The target was PqqD, a bacterial peptide chaperone in the biosynthesis of pyrroloquinoline quinone. Its site was made up chiefly of beta strands and their adjoining loops, with helices nearby.

Target sequence: MSTIENHARPRLVRGVRLRWDDLRKLHWLLIPEGALQLNSTAAAILALCNGERTLNAIAAELQKQYQGENVVEDVRHLLSRISKRGLLIVEGIEPEPLPPTEKSNFSSGADLN

The starting design was a 63-residue minibinder: SPDELLSADGYIPRRKLRRVARAVLREYRRRIREEGMSPREARRDLEREVGAIYFAYLDMYEQ

This is the structural model for those sequences.
């Protein structure tokens, strides 16, 4: 299963960038396929995805700003969707890579060659 | 909720983004060349008029 672990350190792939749009008061994620609109919470999460923080640490930082519950699961859900688009690298503590079987060829949940 | 975090309906396809960004670039150059605007003023004004995403696209993906 391609679940992002709490100790993983997610990073946006190269060729992806966050941008604020003051005209529309919204955030964009600029990706090779175009531009994806983000709300402020998604932008805050992805701004922390530079490989320096674990998923738990990202959630803890958001918890300071957002008084909700299940912040960790909200972060995991967003990052899973970003990862499925091939936009996220999950660096860190993953076990030794599986042999290339191509069954999903996820390479620890993000098989993006 | 997680589904709301992505706002998936807000998507500009690459072809449209590129087409509009190139038109914005042409107007940017025209304002500098024909109206004597500084590059910074022309970019600032255009970002206010059409949004920041097109210059972001040009910065990231065009040489």

Its short strand lay along target residues Glu33 to Gln37, its third helix covered the target's Trp28 and Leu30, and its N-terminal loop reached the target's helices. All structures and effects on binding described here were computed rather than measured, and may be mistaken. Each trial altered the best design so far, called the baseline.

The first trial combined I12R and Y61W and was disfavored by the calculation. The binder's strand residue Ile12 had rested on target Trp28 and paired its backbone with Ala35, while Tyr61, in its third helix, had touched target Leu30 and hydrogen-bonded to the Gly15 backbone. The variant could not be placed reliably. A charge in a nonpolar contact or an oversized ring might have been responsible, but the changes were not tested apart.

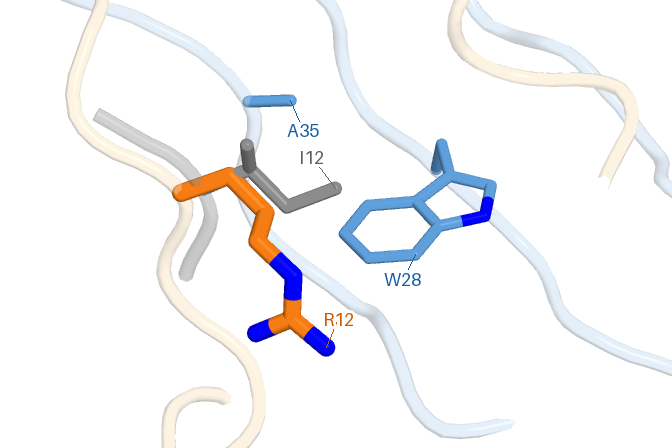
I12R beside target Trp28 and Ala35, with the old side chain gray, the new one orange and the target's residues blue. Dashes in these pictures mark polar contacts in a single prediction; the text counts only contacts that most of the models share.

A8Q left the prediction about the same. Neither alanine nor the longer, polar glutamine kept a steady hold on the target from this position in the binder's N-terminal loop.

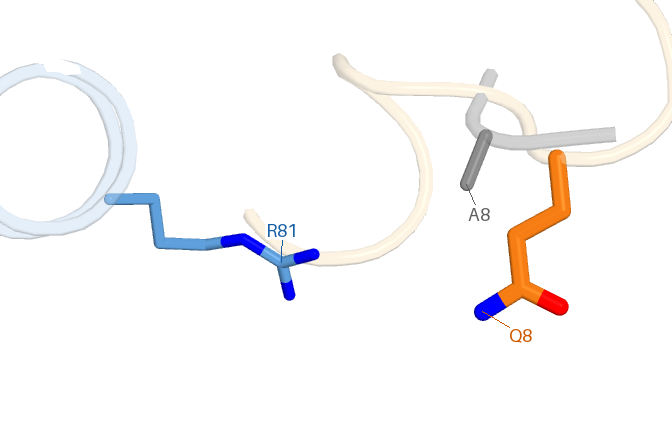
A8Q with target Arg81.

With L5S, in the same loop, the design was about as likely to bind, by the model. Leucine had lain against target Thr41, Ala42 and Leu78, whereas serine only grazed Asn39 and Ala42. That hydrophobic contact apparently contributed little.

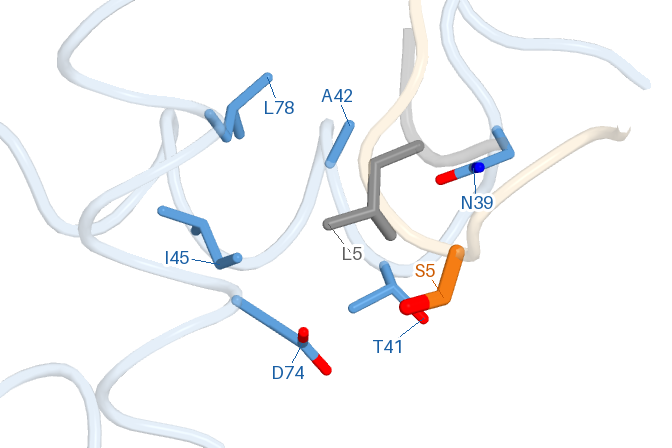
L5S among target Asn39, Thr41, Ala42 and Leu78.

The calculation was also indifferent to R14P, at the start of the binder's first helix. Proline, which has no amide hydrogen, lost arginine's backbone hydrogen bond with target Glu33 but sat against Glu33 and Gly34, and binder Ile12 gained packing with target Ala35. These gains may have offset the loss.

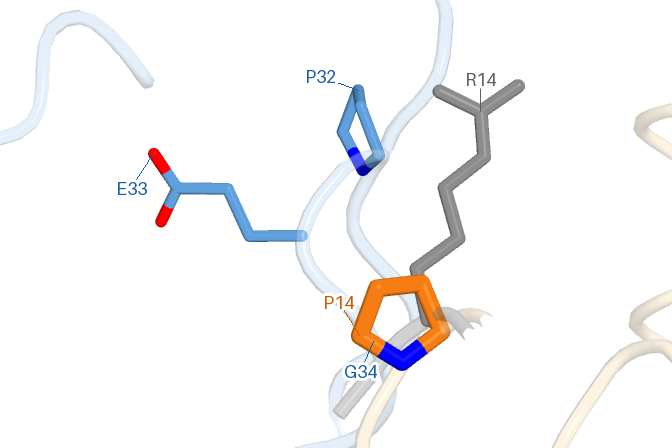
R14P beside target Pro32, Glu33 and Gly34.

P2N was neither favored nor disfavored. Near the binder's N-terminus, proline's contacts with target Asp74 and His77 gave way to a faint touch of asparagine on Arg81, again suggesting that little depended on this end.

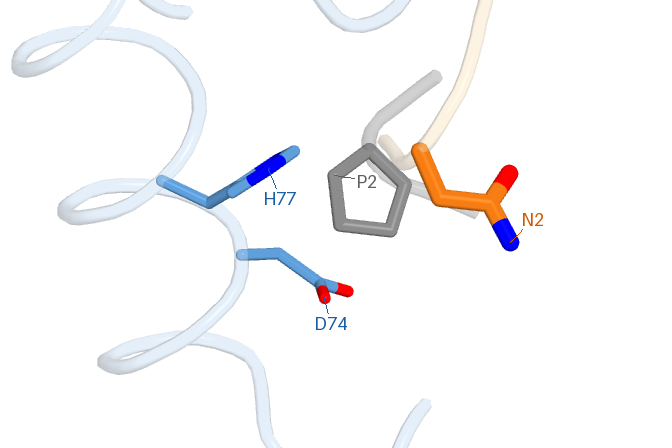
P2N with target Asp74 and His77.

Together, G10S and I53W made binding less likely, by the model. Gly10, just before the binder's strand, had shared a backbone hydrogen bond with target Gln37, and Ile53, in its third helix, had fitted against target Trp28 and Ala35. No dependable arrangement emerged afterward. Tryptophan may have crowded the interface, or serine may have restricted a backbone shape open to glycine.

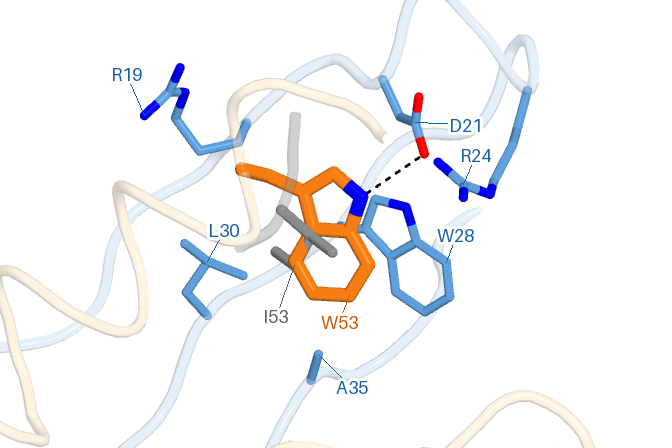
I53W among target residues including Trp28, Leu30 and Ala35.

Y11F was favored by the calculation and entered the baseline. In the binder's strand, tyrosine had hydrogen-bonded to the backbone of target Glu33 and lain across Glu33, Ala35 and Leu36. Phenylalanine gave up that bond, kept the packing and reached Gly34 as well. The ring therefore seemed to be the useful part; a partly buried hydroxyl can cost more in lost contact with water than its hydrogen bond repays.

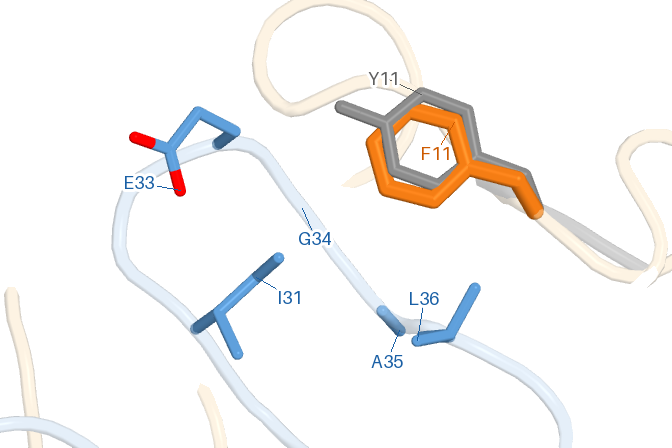
Y11F against target Ile31 and Glu33 to Leu36.

The next trial paired L6D with V50H; the design was more likely to bind, by the model, and both changes were carried forward. The binder's loop residue Leu6, which by then touched target Leu36, became an aspartate with no lasting contact. In the second helix, histidine kept valine's hydrogen bond to target Arg24, made through the binder's backbone. These contacts did not explain the gain, and neither change could be credited alone.

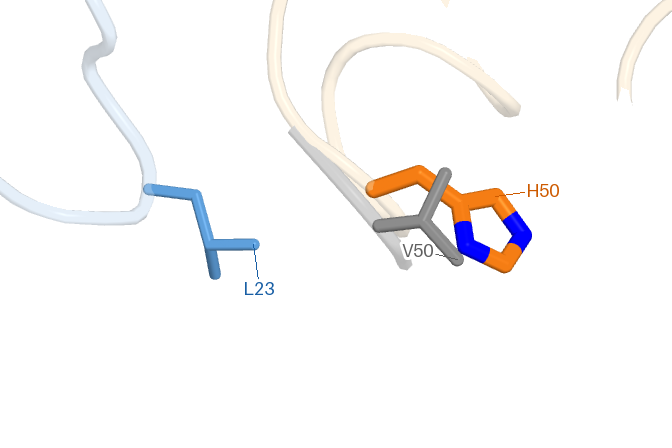
V50H near target Leu23.

G10A made no appreciable difference to the prediction and was not kept. Alanine preserved the backbone bond with target Gln37 and added packing against it, although the binder shifted. Glycine was thus not essential here, which made tryptophan the likelier, though unproven, culprit in the earlier pairing of G10S and I53W.

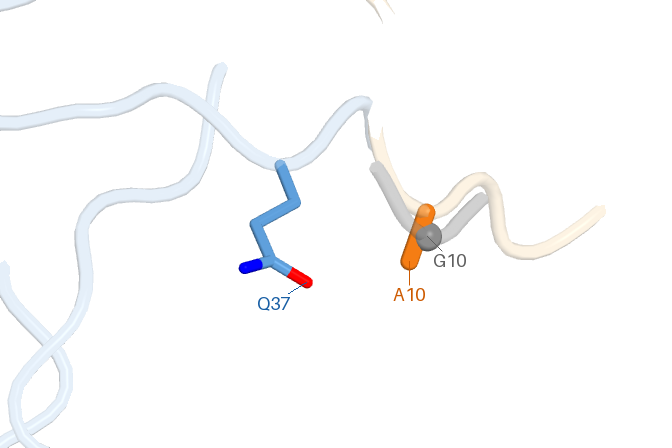
G10A beside target Gln37.

The calculation disfavored R48Y with Y57M. At position 48 in the binder's second helix, either residue merely brushed target Leu23, but in the third helix methionine largely lost tyrosine's packing against target Leu30. Binder Met60 also left target Gly15 and Val16, and binder Tyr61 lost its bond to the Gly15 backbone. New contacts, from binder Phe11 and Met60 to target Ile31 and from binder Tyr54 to target Arg24, evidently did not compensate. Removal of the ring at 57 was a plausible cause, though it was not isolated.

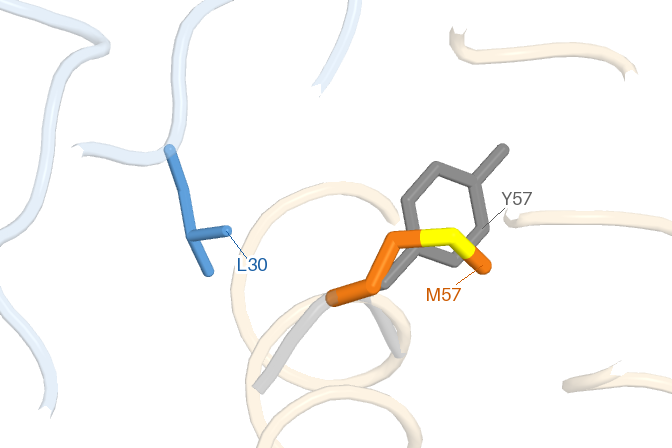
Y57M at target Leu30, with the old binder laid onto the new pose.

After D59E, in the third helix, predicted binding stayed level. Aspartate had scarcely reached target Arg17, whereas the longer glutamate formed a salt bridge with it, and binder Tyr61 gained a bond to the backbone of target Leu30. Water competes for surface charges, which may be why the bridge brought no clear benefit.

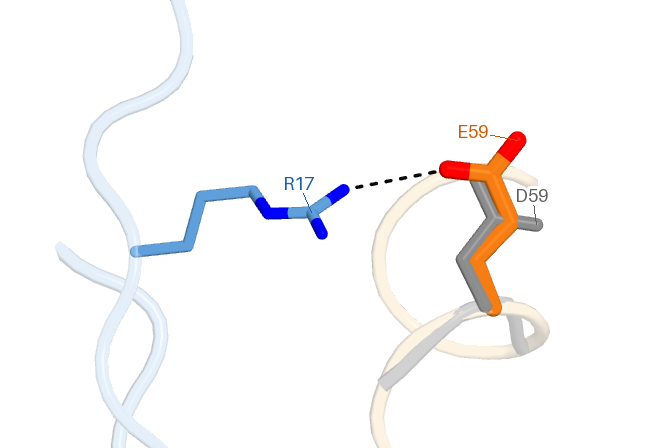
D59E beside target Arg17.

By the model, R14Y left the design less likely to bind. Tyrosine retained the backbone pairing and packing with target Glu33, but lost the hydrogen bond that arginine's side chain made to the Pro32 backbone in this baseline. Binder Tyr61 also lost its bond to the backbone of target Ile31. Since proline had been tolerated earlier, the result suggested a poor fit of tyrosine at this loop more than a strict need for arginine.

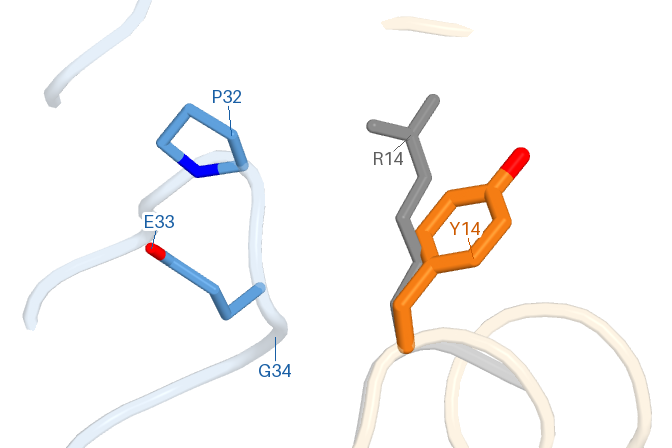
R14Y with target Pro32, Glu33 and Gly34.

A56M, in the third helix, came out about even with the baseline. Methionine extended alanine's contact with target Arg19 to Asp21. The backbones of binder Arg48 and Glu49 replaced that of His50 in bonding to target Arg24, and that of binder Ala52 bonded to target Asp21. Meanwhile binder Tyr61 lost its packing with target Leu30 and its bond to Ile31, so the larger side chain appeared only to redistribute the contacts.

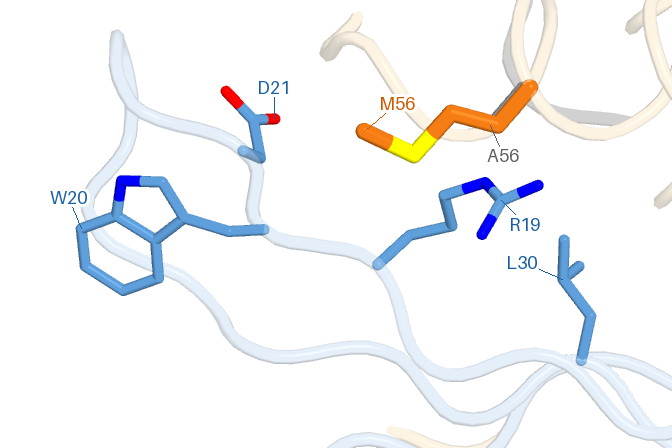
A56M near target Arg19, Trp20, Asp21 and Leu30, with the old binder superimposed on the new pose.

P2E was neutral in the calculation. Binder position 2 no longer had a stable partner on the target, and glutamate did not find one.

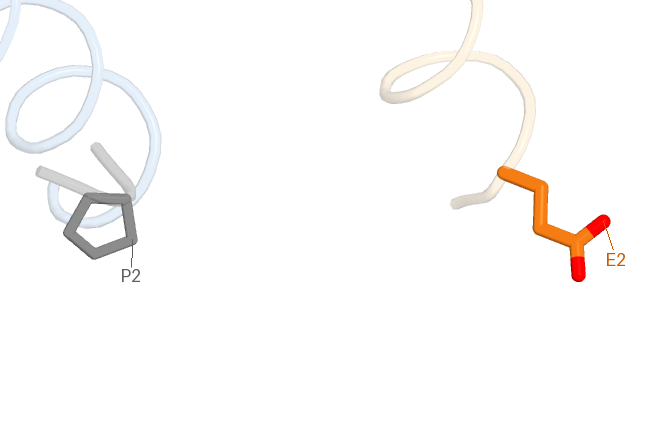
P2E, with the old binder overlaid on the new pose and no target residue near enough to draw.

L5Q left binding no more or less likely, by the model. Neither leucine nor glutamine engaged the target consistently, so polarity at this loop position seemed unimportant.

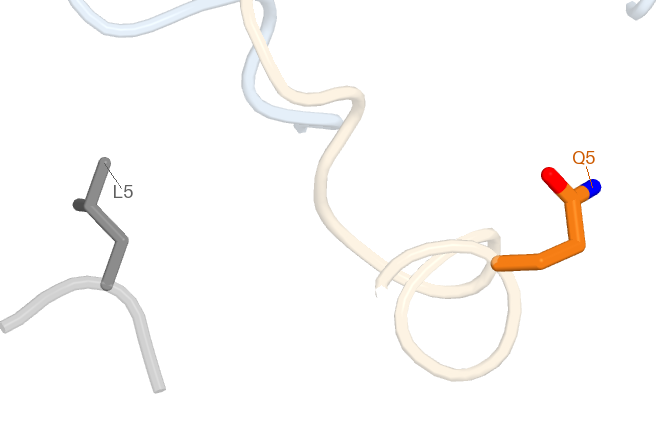
L5Q, with the old binder laid onto the new pose and no target residue within drawing range.

The combination of D3E and L5K likewise had little predicted effect. Both loop positions lacked steady contact before and after; the starting design's salt bridge from binder Asp3 to target Arg81 had already gone.

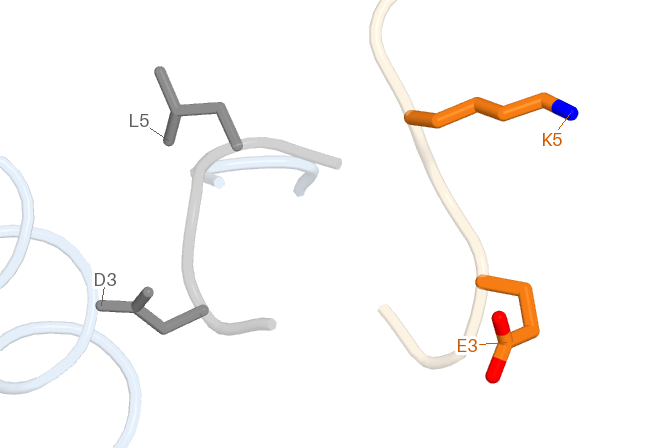
D3E and L5K, with the old binder superimposed on the new pose and no target residue close enough to show.

Y57W was favored by the calculation and became part of the baseline. Like tyrosine, tryptophan lay against target Leu30, but it also hydrogen-bonded to the backbone at Ile31 and Gly34. Binder Tyr61 gained packing with target Gly15 and a bond to the Leu30 backbone, while binder Leu17 took over from Ile53 against target Ala35. The indole probably suited this spot because it offered both a broad nonpolar face and an NH group for backbone carbonyls.

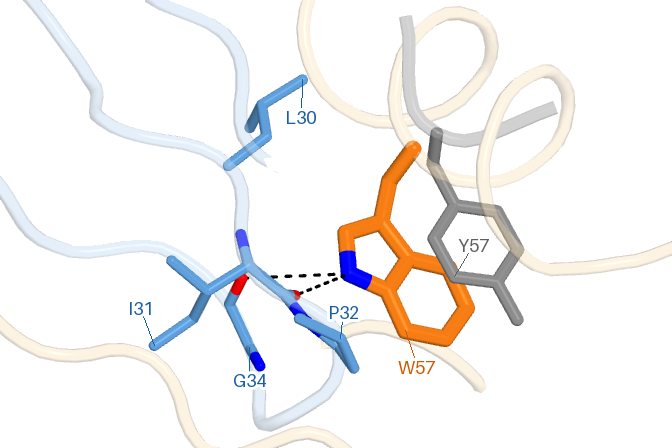
Y57W among target Leu30, Ile31, Pro32 and Gly34.

L5A with the reversion W57Y made the design less likely to bind, by the model. Binder position 5 remained disengaged. Tyrosine still met target Leu30, but the bonds to Ile31 and Gly34 disappeared, and the accompanying shifts at binder Leu17, Ile53 and Tyr61 were undone. This mirror image of the preceding trial pointed to the loss of tryptophan.

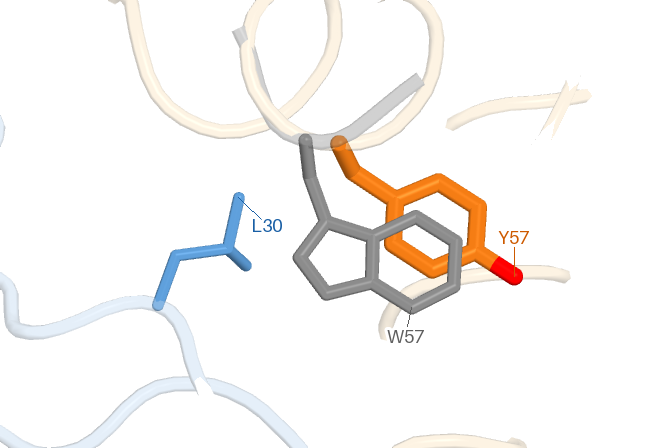
W57Y at target Leu30, with the old binder overlaid on the new pose.

R14L was strongly disfavored by the calculation. Leucine kept the backbone pairing and packing with target Glu33, yet binder Trp57 lost its bonds to the backbone of target Ile31 and Gly34. As with tyrosine at 14, another residue's hold on the same target loop suffered. Position 14 may therefore have helped to seat that loop, although its own contacts did not account for so large a drop.

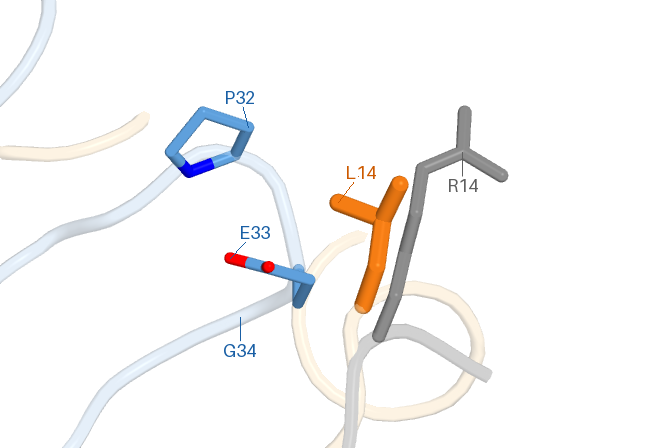
R14L beside target Pro32, Glu33 and Gly34.

The best design overall carried L6D, Y11F, V50H and Y57W. By the model it was far more likely to bind than the start, and its interface was predicted with confidence.

Final sequence: SPDELDSADGFIPRRKLRRVARAVLREYRRRIREEGMSPREARRDLEREHGAIYFAWLDMYEQ

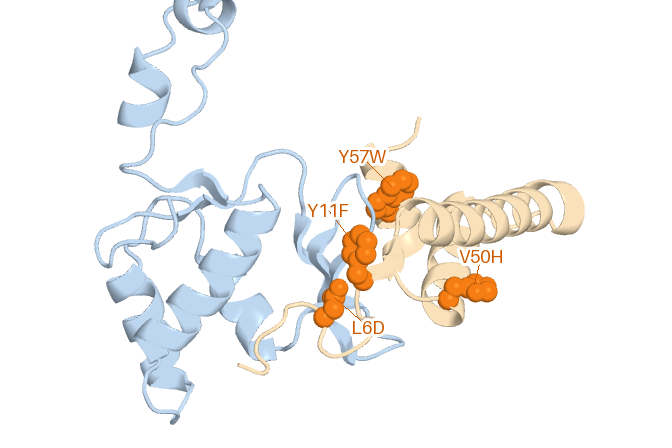
The final complex, with the target pale blue, the binder pale orange and the side chains that differ from the start as orange spheres.

The predictions favored a binder that paired backbone with the target's strand edge and covered the nonpolar surface beside it. Binder Gly10, Ile12 and Arg14 supplied the pairing, to target Gln37, Ala35 and Glu33 respectively. The preferred side chains were small at 10, phenylalanine over tyrosine at 11, and arginine at 14, where proline was tolerated only as tested in the starting design. Isoleucines at binder positions 12 and 53 covered target Trp28. Around target Leu30, the calculation favored tryptophan at binder position 57, alongside Met60 and Tyr61, with the aromatic residues both packing and donating hydrogen bonds to the target's backbone. Binder Asp6 and His50 were supported only as a pair.

The predictions argued against leucine or tyrosine at 14 and against giving up tryptophan at 57. Less certainly, because they came in paired changes, they also argued against arginine at 12, methionine at 57 and tryptophan at 53 or 61. Changes at binder positions 2, 3, 5 and 8, and extra contacts from 56 and 59, offered no clear predicted advantage.